# Reading the interface of a minibinder for a DUF1643 protein

A glycine on an exposed strand marks this site on a DUF1643 domain-containing protein from Bacillota. A 69-residue minibinder pairs its first strand with that strand and lays its first helix alongside.

Target sequence: MSDIKKYTGDIAIESIFSDDGRHRFILRRKYSSSRHQLNDRKIVFILINPSYSDELLFDKTNRLASNIGVKDGYNEVVILNIFSLVTKDTKTLNKELQSANHRKNDLYIVEEVKKADRVILAWGIDEKYKDRIDSVKQLIKNSGIENDKVFSISYKDKNGKVYNPAHLSMYITDNPPNFEIKKFDLD

Starting binder: MELTVKAHLTELEDGSVDVVAEYNADDSTDELGYLEAKDAVADILEDYFPDEDDDEEREITIKIIRRKN

Folding the sequences together gives this model.
Amino acid sequence: MSDIKKYTGDIAIESIFSDDGRHRFILRRKYSSSRHQLNDRKIVFILINPSYSDELLFDKTNRLASNIGVKDGYNEVVILNIFSLVTKDTKTLNKELQSANHRKNDLYIVEEVKKADRVILAWGIDEKYKDRIDSVKQLIKNSGIENDKVFSISYKDKNGKVYNPAHLSMYITDNPPNFEIKKFDLD
Amino acid sequence: MELTVKAHLTELEDGSVDVVAEYNADDSTDELGYLEAKDAVADILEDYFPDEDDDEEREITIKIIRRKN
Repeated sequence: MSDIKKYTGDIAIESIFSDDGRHRFILRRKYSSSRHQLNDRKIVFILINPSYSDELLFDKTNRLASNIGVKDGYNEVVILNIFSLVTKDTKTLNKELQSANHRKNDLYIVEEVKKADRVILAWGIDEKYKDRIDSVKQLIKNSGIENDKVFSISYKDKNGKVYNPAHLSMYITDNPPNFEIKKFDLD
Repeated sequence: MELTVKAHLTELEDGSVDVVAEYNADDSTDELGYLEAKDAVADILEDYFPDEDDDEEREITIKIIRRKN
């Protein structure tokens, strides 16, 4: 125990769930100190759904989002999803698509996006989610966020196929990384 | 229903690191709270000490505390 020389770091995490715990609306990380230069700025990621894998790195996506935000100087990183249902995998999500979005989720999306300094879309290109994705695009438009604050992760795989918006987990595999964060046209 | 986690990292002058994470959960959310606390520990360590060479030695003490409501 010494006062001679110390670094300190603080992270606060807030998760908000439905009353039955089956849906997660917000995962918020707020840094009050970090080794990176941080500002009072908020970045919002919109993914597909909350996933908690029971055997492997279940929070790799959350850490990736936080790393992107903190490296770019954001002290508040928020993860939202187009579907609120907590599942272990996409197979379960697809079986329950009609009930996968809790009615409160849209309210959290609009409110968090409205307050964001940047929004990063990373919900993938799967056509089975098209109707929900179109609905979320309209929510983002209706939030009043400026168009120049909306971005996506664009990923190009080793075969040259482009995913825009990509799933966030595709971001990490290449050296050098074969992705970019680019302005996204909601129209 | 709200689940909260706070993580605090202290690096001492000798280079050792203490990380304390506290999470607020009831019995039905305990596993999720613990997992989020573990993720907070990993996150704060990556922020302050990104991947280091294998030859580096650093004593890291981690404590995860559940607070009941």

All structures are computed, and every effect on binding comes from a calculated interface score rather than an experiment. Each variant mutates the working design, meaning the best binder so far.

## M1→E and L3→F

Q: Binder M1 and L3 pair with the target backbone, and both rest against target F17. What follows from M1→E with L3→F?

A: The predicted effect is strongly negative. No reliable pose emerges, so contacts cannot explain the loss or assign it to either mutation.

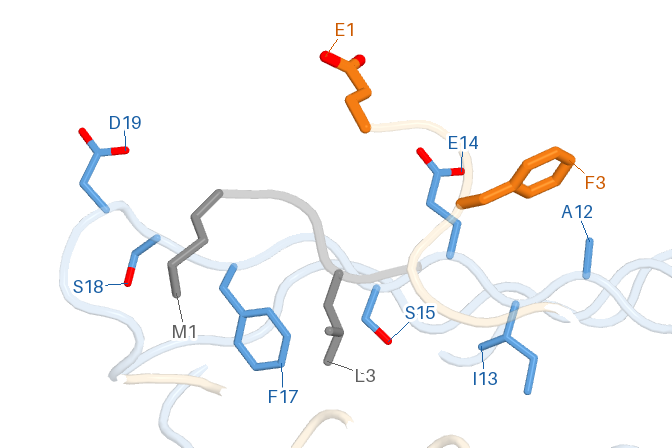
M1→E and L3→F, overlaid on the earlier pose near target S15 and F17, with old side chains gray, new ones orange and target residues blue. The close-ups each come from a single predicted structure, whose polar contacts are dashed; the discussion ignores those that don't recur across predictions.

## Y48→L

Q: Y48, on the binder helix, touches target Y7, T8, G9, S34 and R35, hydrogen-bonding to the T8 and S34 backbones. How does leucine compare?

A: It is predicted to bind better, and this variant becomes the working design. L48 lies against target Y31, and its backbone bonds to target H36. A smaller, nonpolar side chain may fit better beside that aromatic ring.

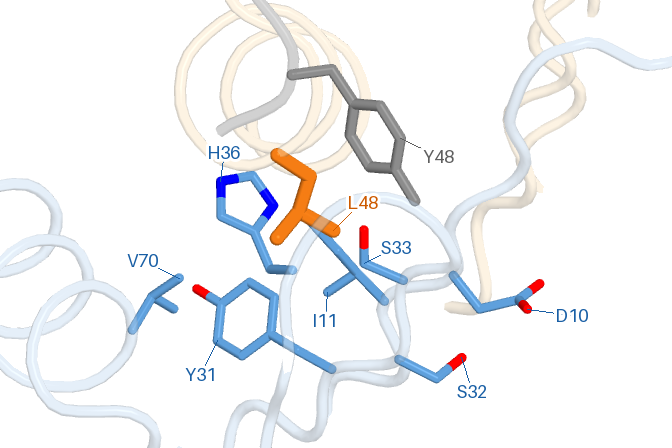
Y48→L beside target Y31 and H36.

## L35→I and E36→F

Q: On the binder helix, L35 contacts target Y52, while E36 grazes target I13, S15 and L27. What do L35→I and E36→F do?

A: The pair is superior by the score and is carried forward. I35 has no stable target contact, whereas F36 meets target S15. Phenylalanine plausibly suits this largely nonpolar patch better than a charge does, though neither mutation is tested alone.

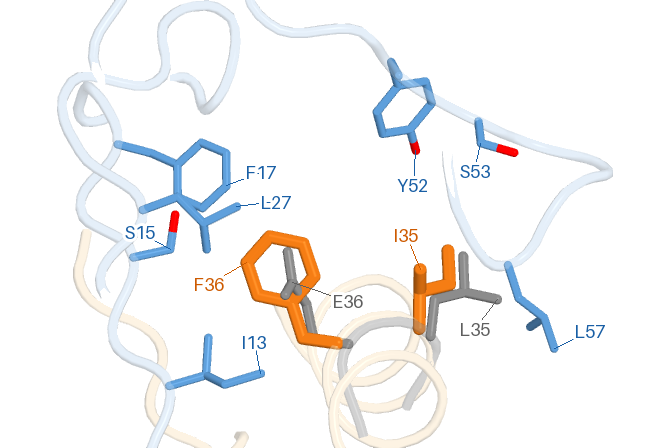
L35→I and E36→F near target I13, S15, L27 and Y52.

## E11→Q and A40→F

Q: Binder strand residue E11 pairs with target K6 and Y7, and helix residue A40 just reaches target I13. How do E11→Q and A40→F fare?

A: They score below the working design. In an altered pose, F40 contacts target I13, L27, F58 and their neighbors, while Q11 loses the pairing. The bulky ring may force the binder to shift.

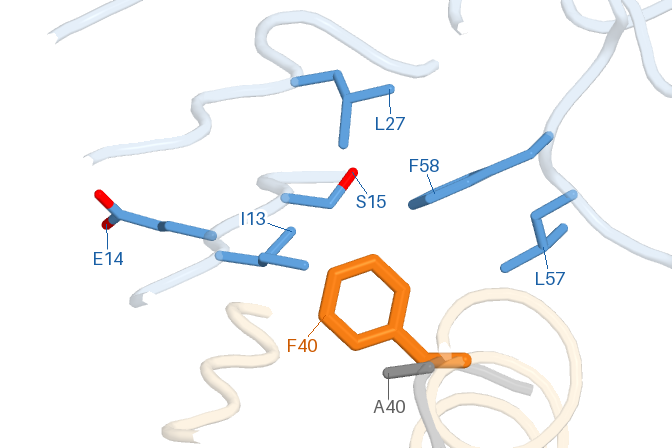
A40→F among target I13, L27 and F58, with the old binder overlaid on the new pose.

## L9→G and D47→Q

Q: Binder L9 pairs with target G9 and touches target Y7, while helix residue D47 only brushes target Y31, S66 and N67. What comes of L9→G with D47→Q?

A: The combination is predicted to be advantageous, and both mutations are kept. Binder G9 preserves the pairing. Q47 settles against all three target residues and hydrogen-bonds to target N67 and the R63 backbone. Its longer reach may help, but the glycine could also contribute.

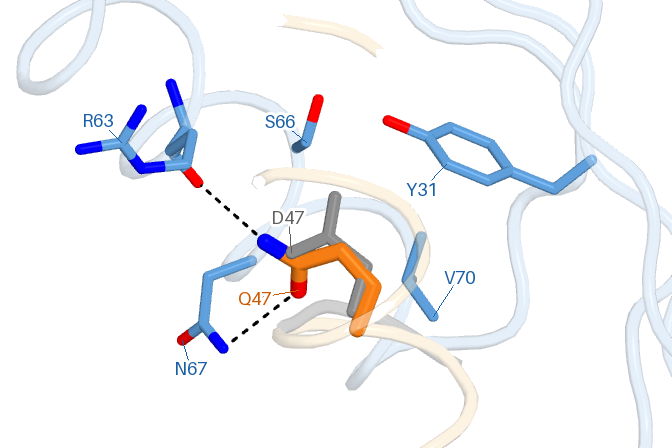
D47→Q near target Y31, R63, S66 and N67.

## L48→Y

Q: Binder L48 now sits against target G9 and Y31. What if tyrosine returns?

A: The variant is predicted to bind far worse, so leucine stays. Y48 adds contacts with target S32 and S33, but the binder strand and following loop lose contacts at target I4, K5 and G9. Accommodating the ring may disturb that stretch.

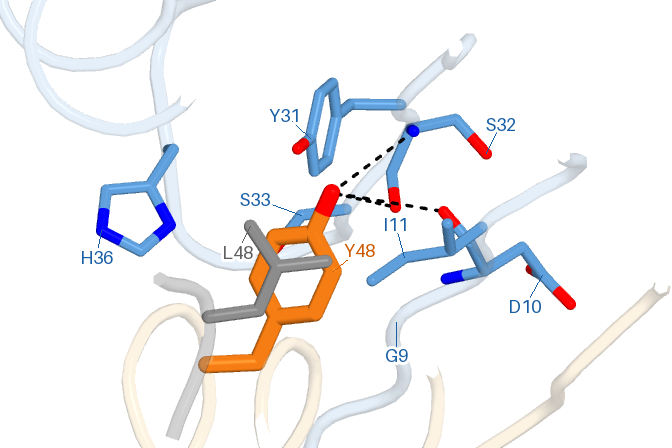
L48→Y beside target Y31, S32, S33 and H36.

## E13→G and Q47→F

Q: Binder loop residue E13 pairs with and leans on target I4, while Q47 hydrogen-bonds to target R63 and N67. What is the effect of E13→G with Q47→F?

A: The predicted effect is negative. G13 retains only the backbone bond, and F47 keeps the packing without the hydrogen bonds. Either loss could be responsible.

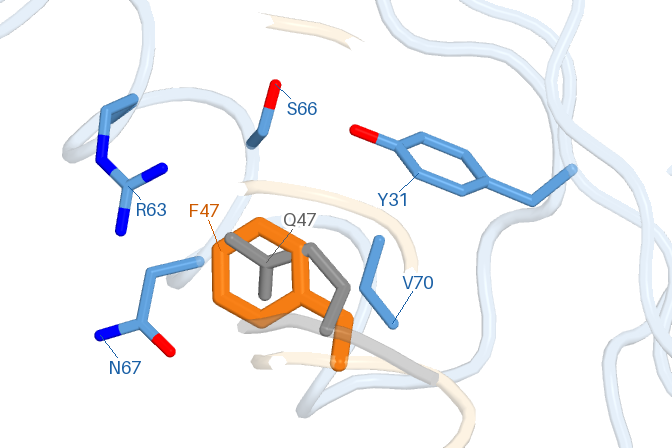
Q47→F near target Y31, S66 and N67.

## E46→Q

Q: E46, on the binder helix, forms a salt bridge with target R63. Does a neutral amide alter the score?

A: It scores about level, and E46 stays. Q46 still touches target R63 and bonds to target N67, perhaps offsetting the lost bridge.

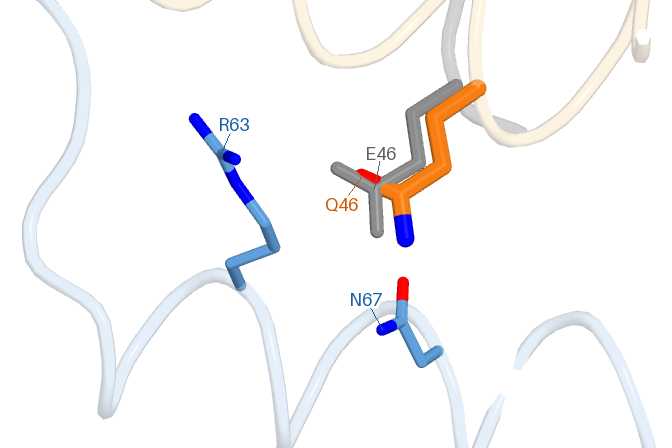
E46→Q beside target R63 and N67.

## Q47→K

Q: Binder Q47 contacts target Y31, R63, S66 and N67. How does lysine do here?

A: It is predicted to be tolerated, with no gain, so Q47 remains. K47 hydrogen-bonds to target S66 and N67 and reaches V70, possibly balancing repulsion from target R63.

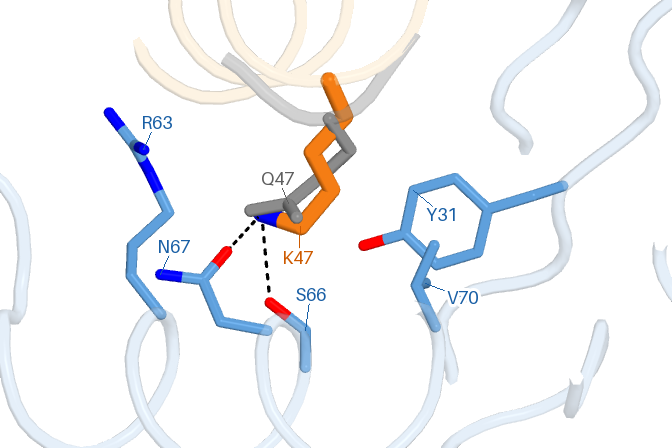
Q47→K among target R63, S66, N67 and V70.

## H8→K

Q: H8, on the binder strand, hydrogen-bonds to target D10 and the target G9 backbone. What happens with lysine?

A: The variant is inferior by the score. K8 touches target D10 but makes neither bond, suggesting that an opposite charge cannot replace a well-placed hydrogen bond here.

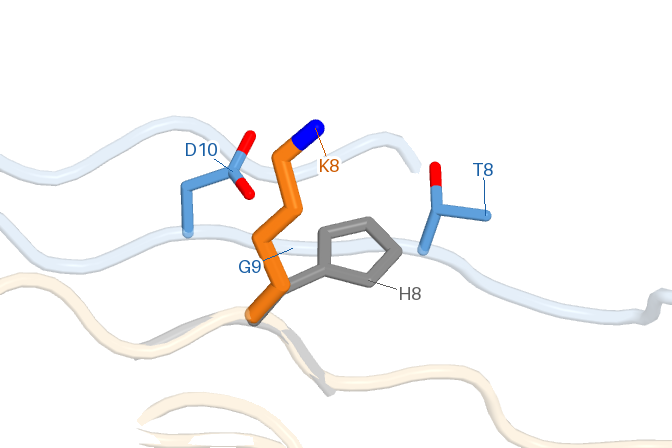
H8→K beside target T8, G9 and D10.

## A7→V and H8→T

Q: Binder A7 pairs with target I11, next to the bonds from H8 to target G9 and D10. What do A7→V and H8→T change?

A: Predicted binding is essentially unchanged, and neither is adopted. V7 keeps the pairing, and T8 still bonds to target D10, which may be what lysine lacks.

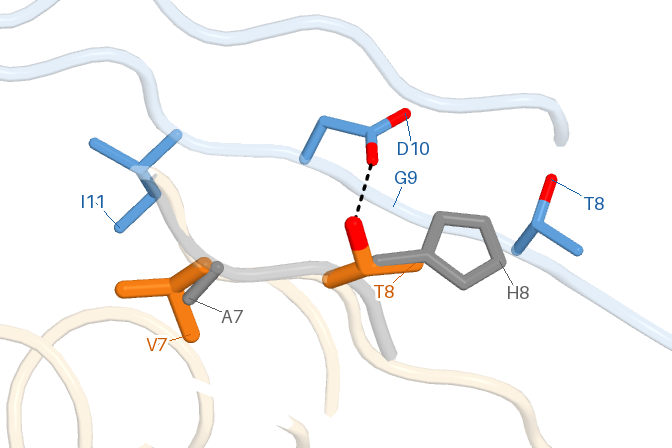
A7→V and H8→T opposite target D10 and I11.

## G9→T

Q: Binder G9 makes a backbone hydrogen bond with target G9. How does threonine compare?

A: It is predicted to be highly damaging. The backbone bond survives, but binder H8 loses its bond to target G9, and helix contacts with target F17 and R29 lapse. Similar losses occur in milder variants, so the contacts leave the size of the drop unexplained.

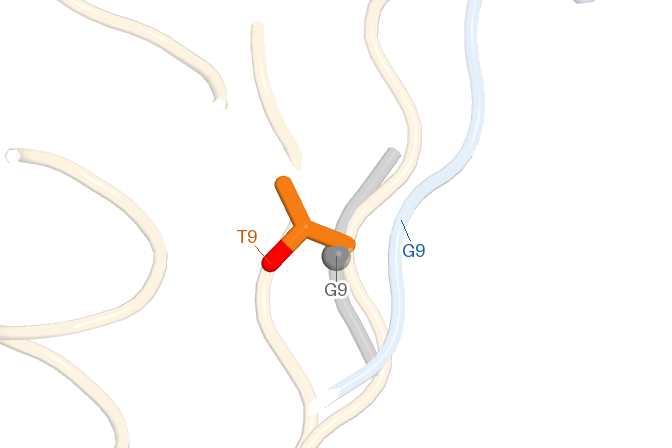
Binder G9→T opposite target G9.

## L3→M and L48→K

Q: Binder L3 pairs with target S15, and L48 rests on target G9 and Y31. Where do L3→M and L48→K rank?

A: This variant scores below the working design. The pose changes, with M3 pairing with target F17, and K48 touching target I11 and bonding to the target G9 backbone. Losing leucine's nonpolar contact may matter, though the mutations cannot be separated.

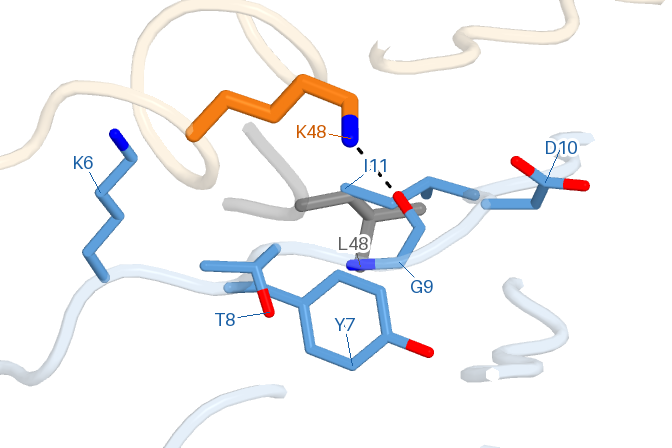
L48→K near target G9 and I11, with the old binder overlaid on the new pose.

## A7→G

Q: Binder A7 holds target I11 through its backbone. What does removing its methyl group do?

A: The result is predicted to bind worse. The pairing persists, but helix contacts with target D10, F17 and R29 disappear. Glycine may loosen the strand at this position, where alanine or valine supports it.

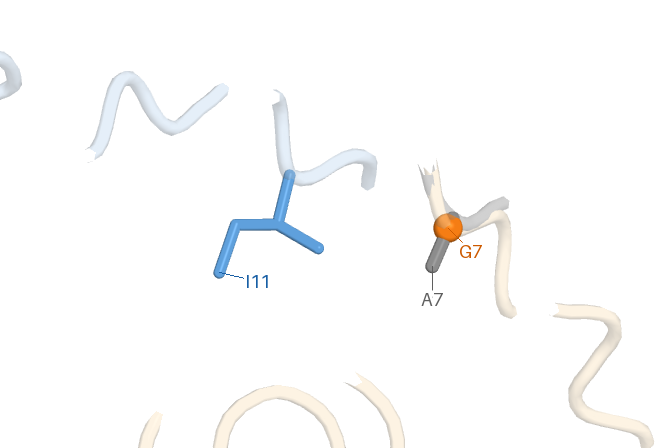
A7→G opposite target I11.

## E11→F and E13→T

Q: Binder E11 pairs with target K6 and Y7, and E13 with target I4. What results from E11→F with E13→T?

A: The variant is far inferior by the score. F11 pairs with target G9 instead, and T13 touches target K6, suggesting that this end of the strand slips out of register.

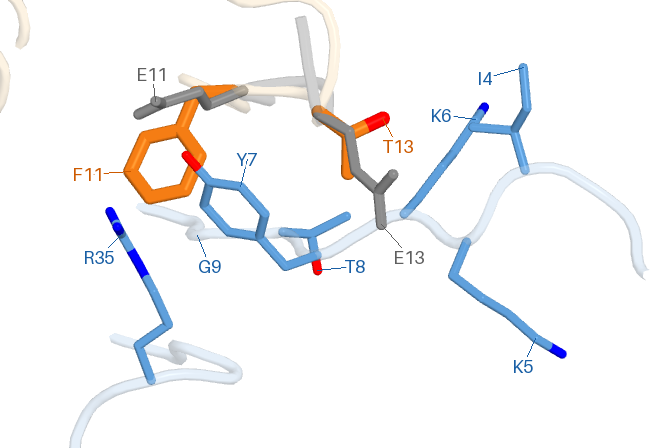
E11→F and E13→T near target I4, K6, Y7 and G9, with the old binder overlaid on the new pose.

## What this target wants

The best design carries L9→G, L35→I, E36→F, D47→Q and Y48→L. It scores far above the start, with a confidently predicted interface.

Final binder: MELTVKAHGTELEDGSVDVVAEYNADDSTDELGYIFAKDAVADILEQLFPDEDDDEEREITIKIIRRKN

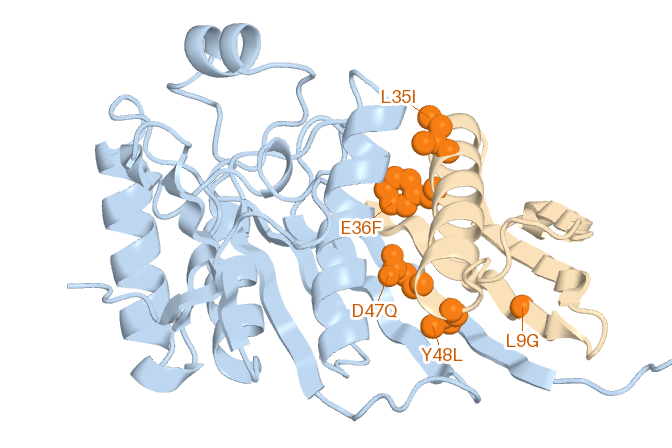
The final complex, with the target pale blue, the binder pale orange and side chains that differ from the start as orange spheres.

The predictions favor a binder whose residues 1 to 13 pair in register along the target backbone from F17 to I4. Within that stretch they favor alanine or perhaps valine at 7, a hydrogen-bond partner for target D10 at 8, and glycine over threonine at 9.

On the binder helix, the favored arrangement puts an aromatic residue at 36 against the target's nonpolar patch and acids at 39 and 43 near target R29 and R63. It has a long polar side chain at 47 and leucine at 48 against target Y31, while the charge at 46 appears optional.

The predictions disfavor glycine at binder position 7, lysine at 8, threonine at 9 and tyrosine at 48. Paired mutations also suggest caution with bulk at 40 and with replacing M1, L3, E11 or E13.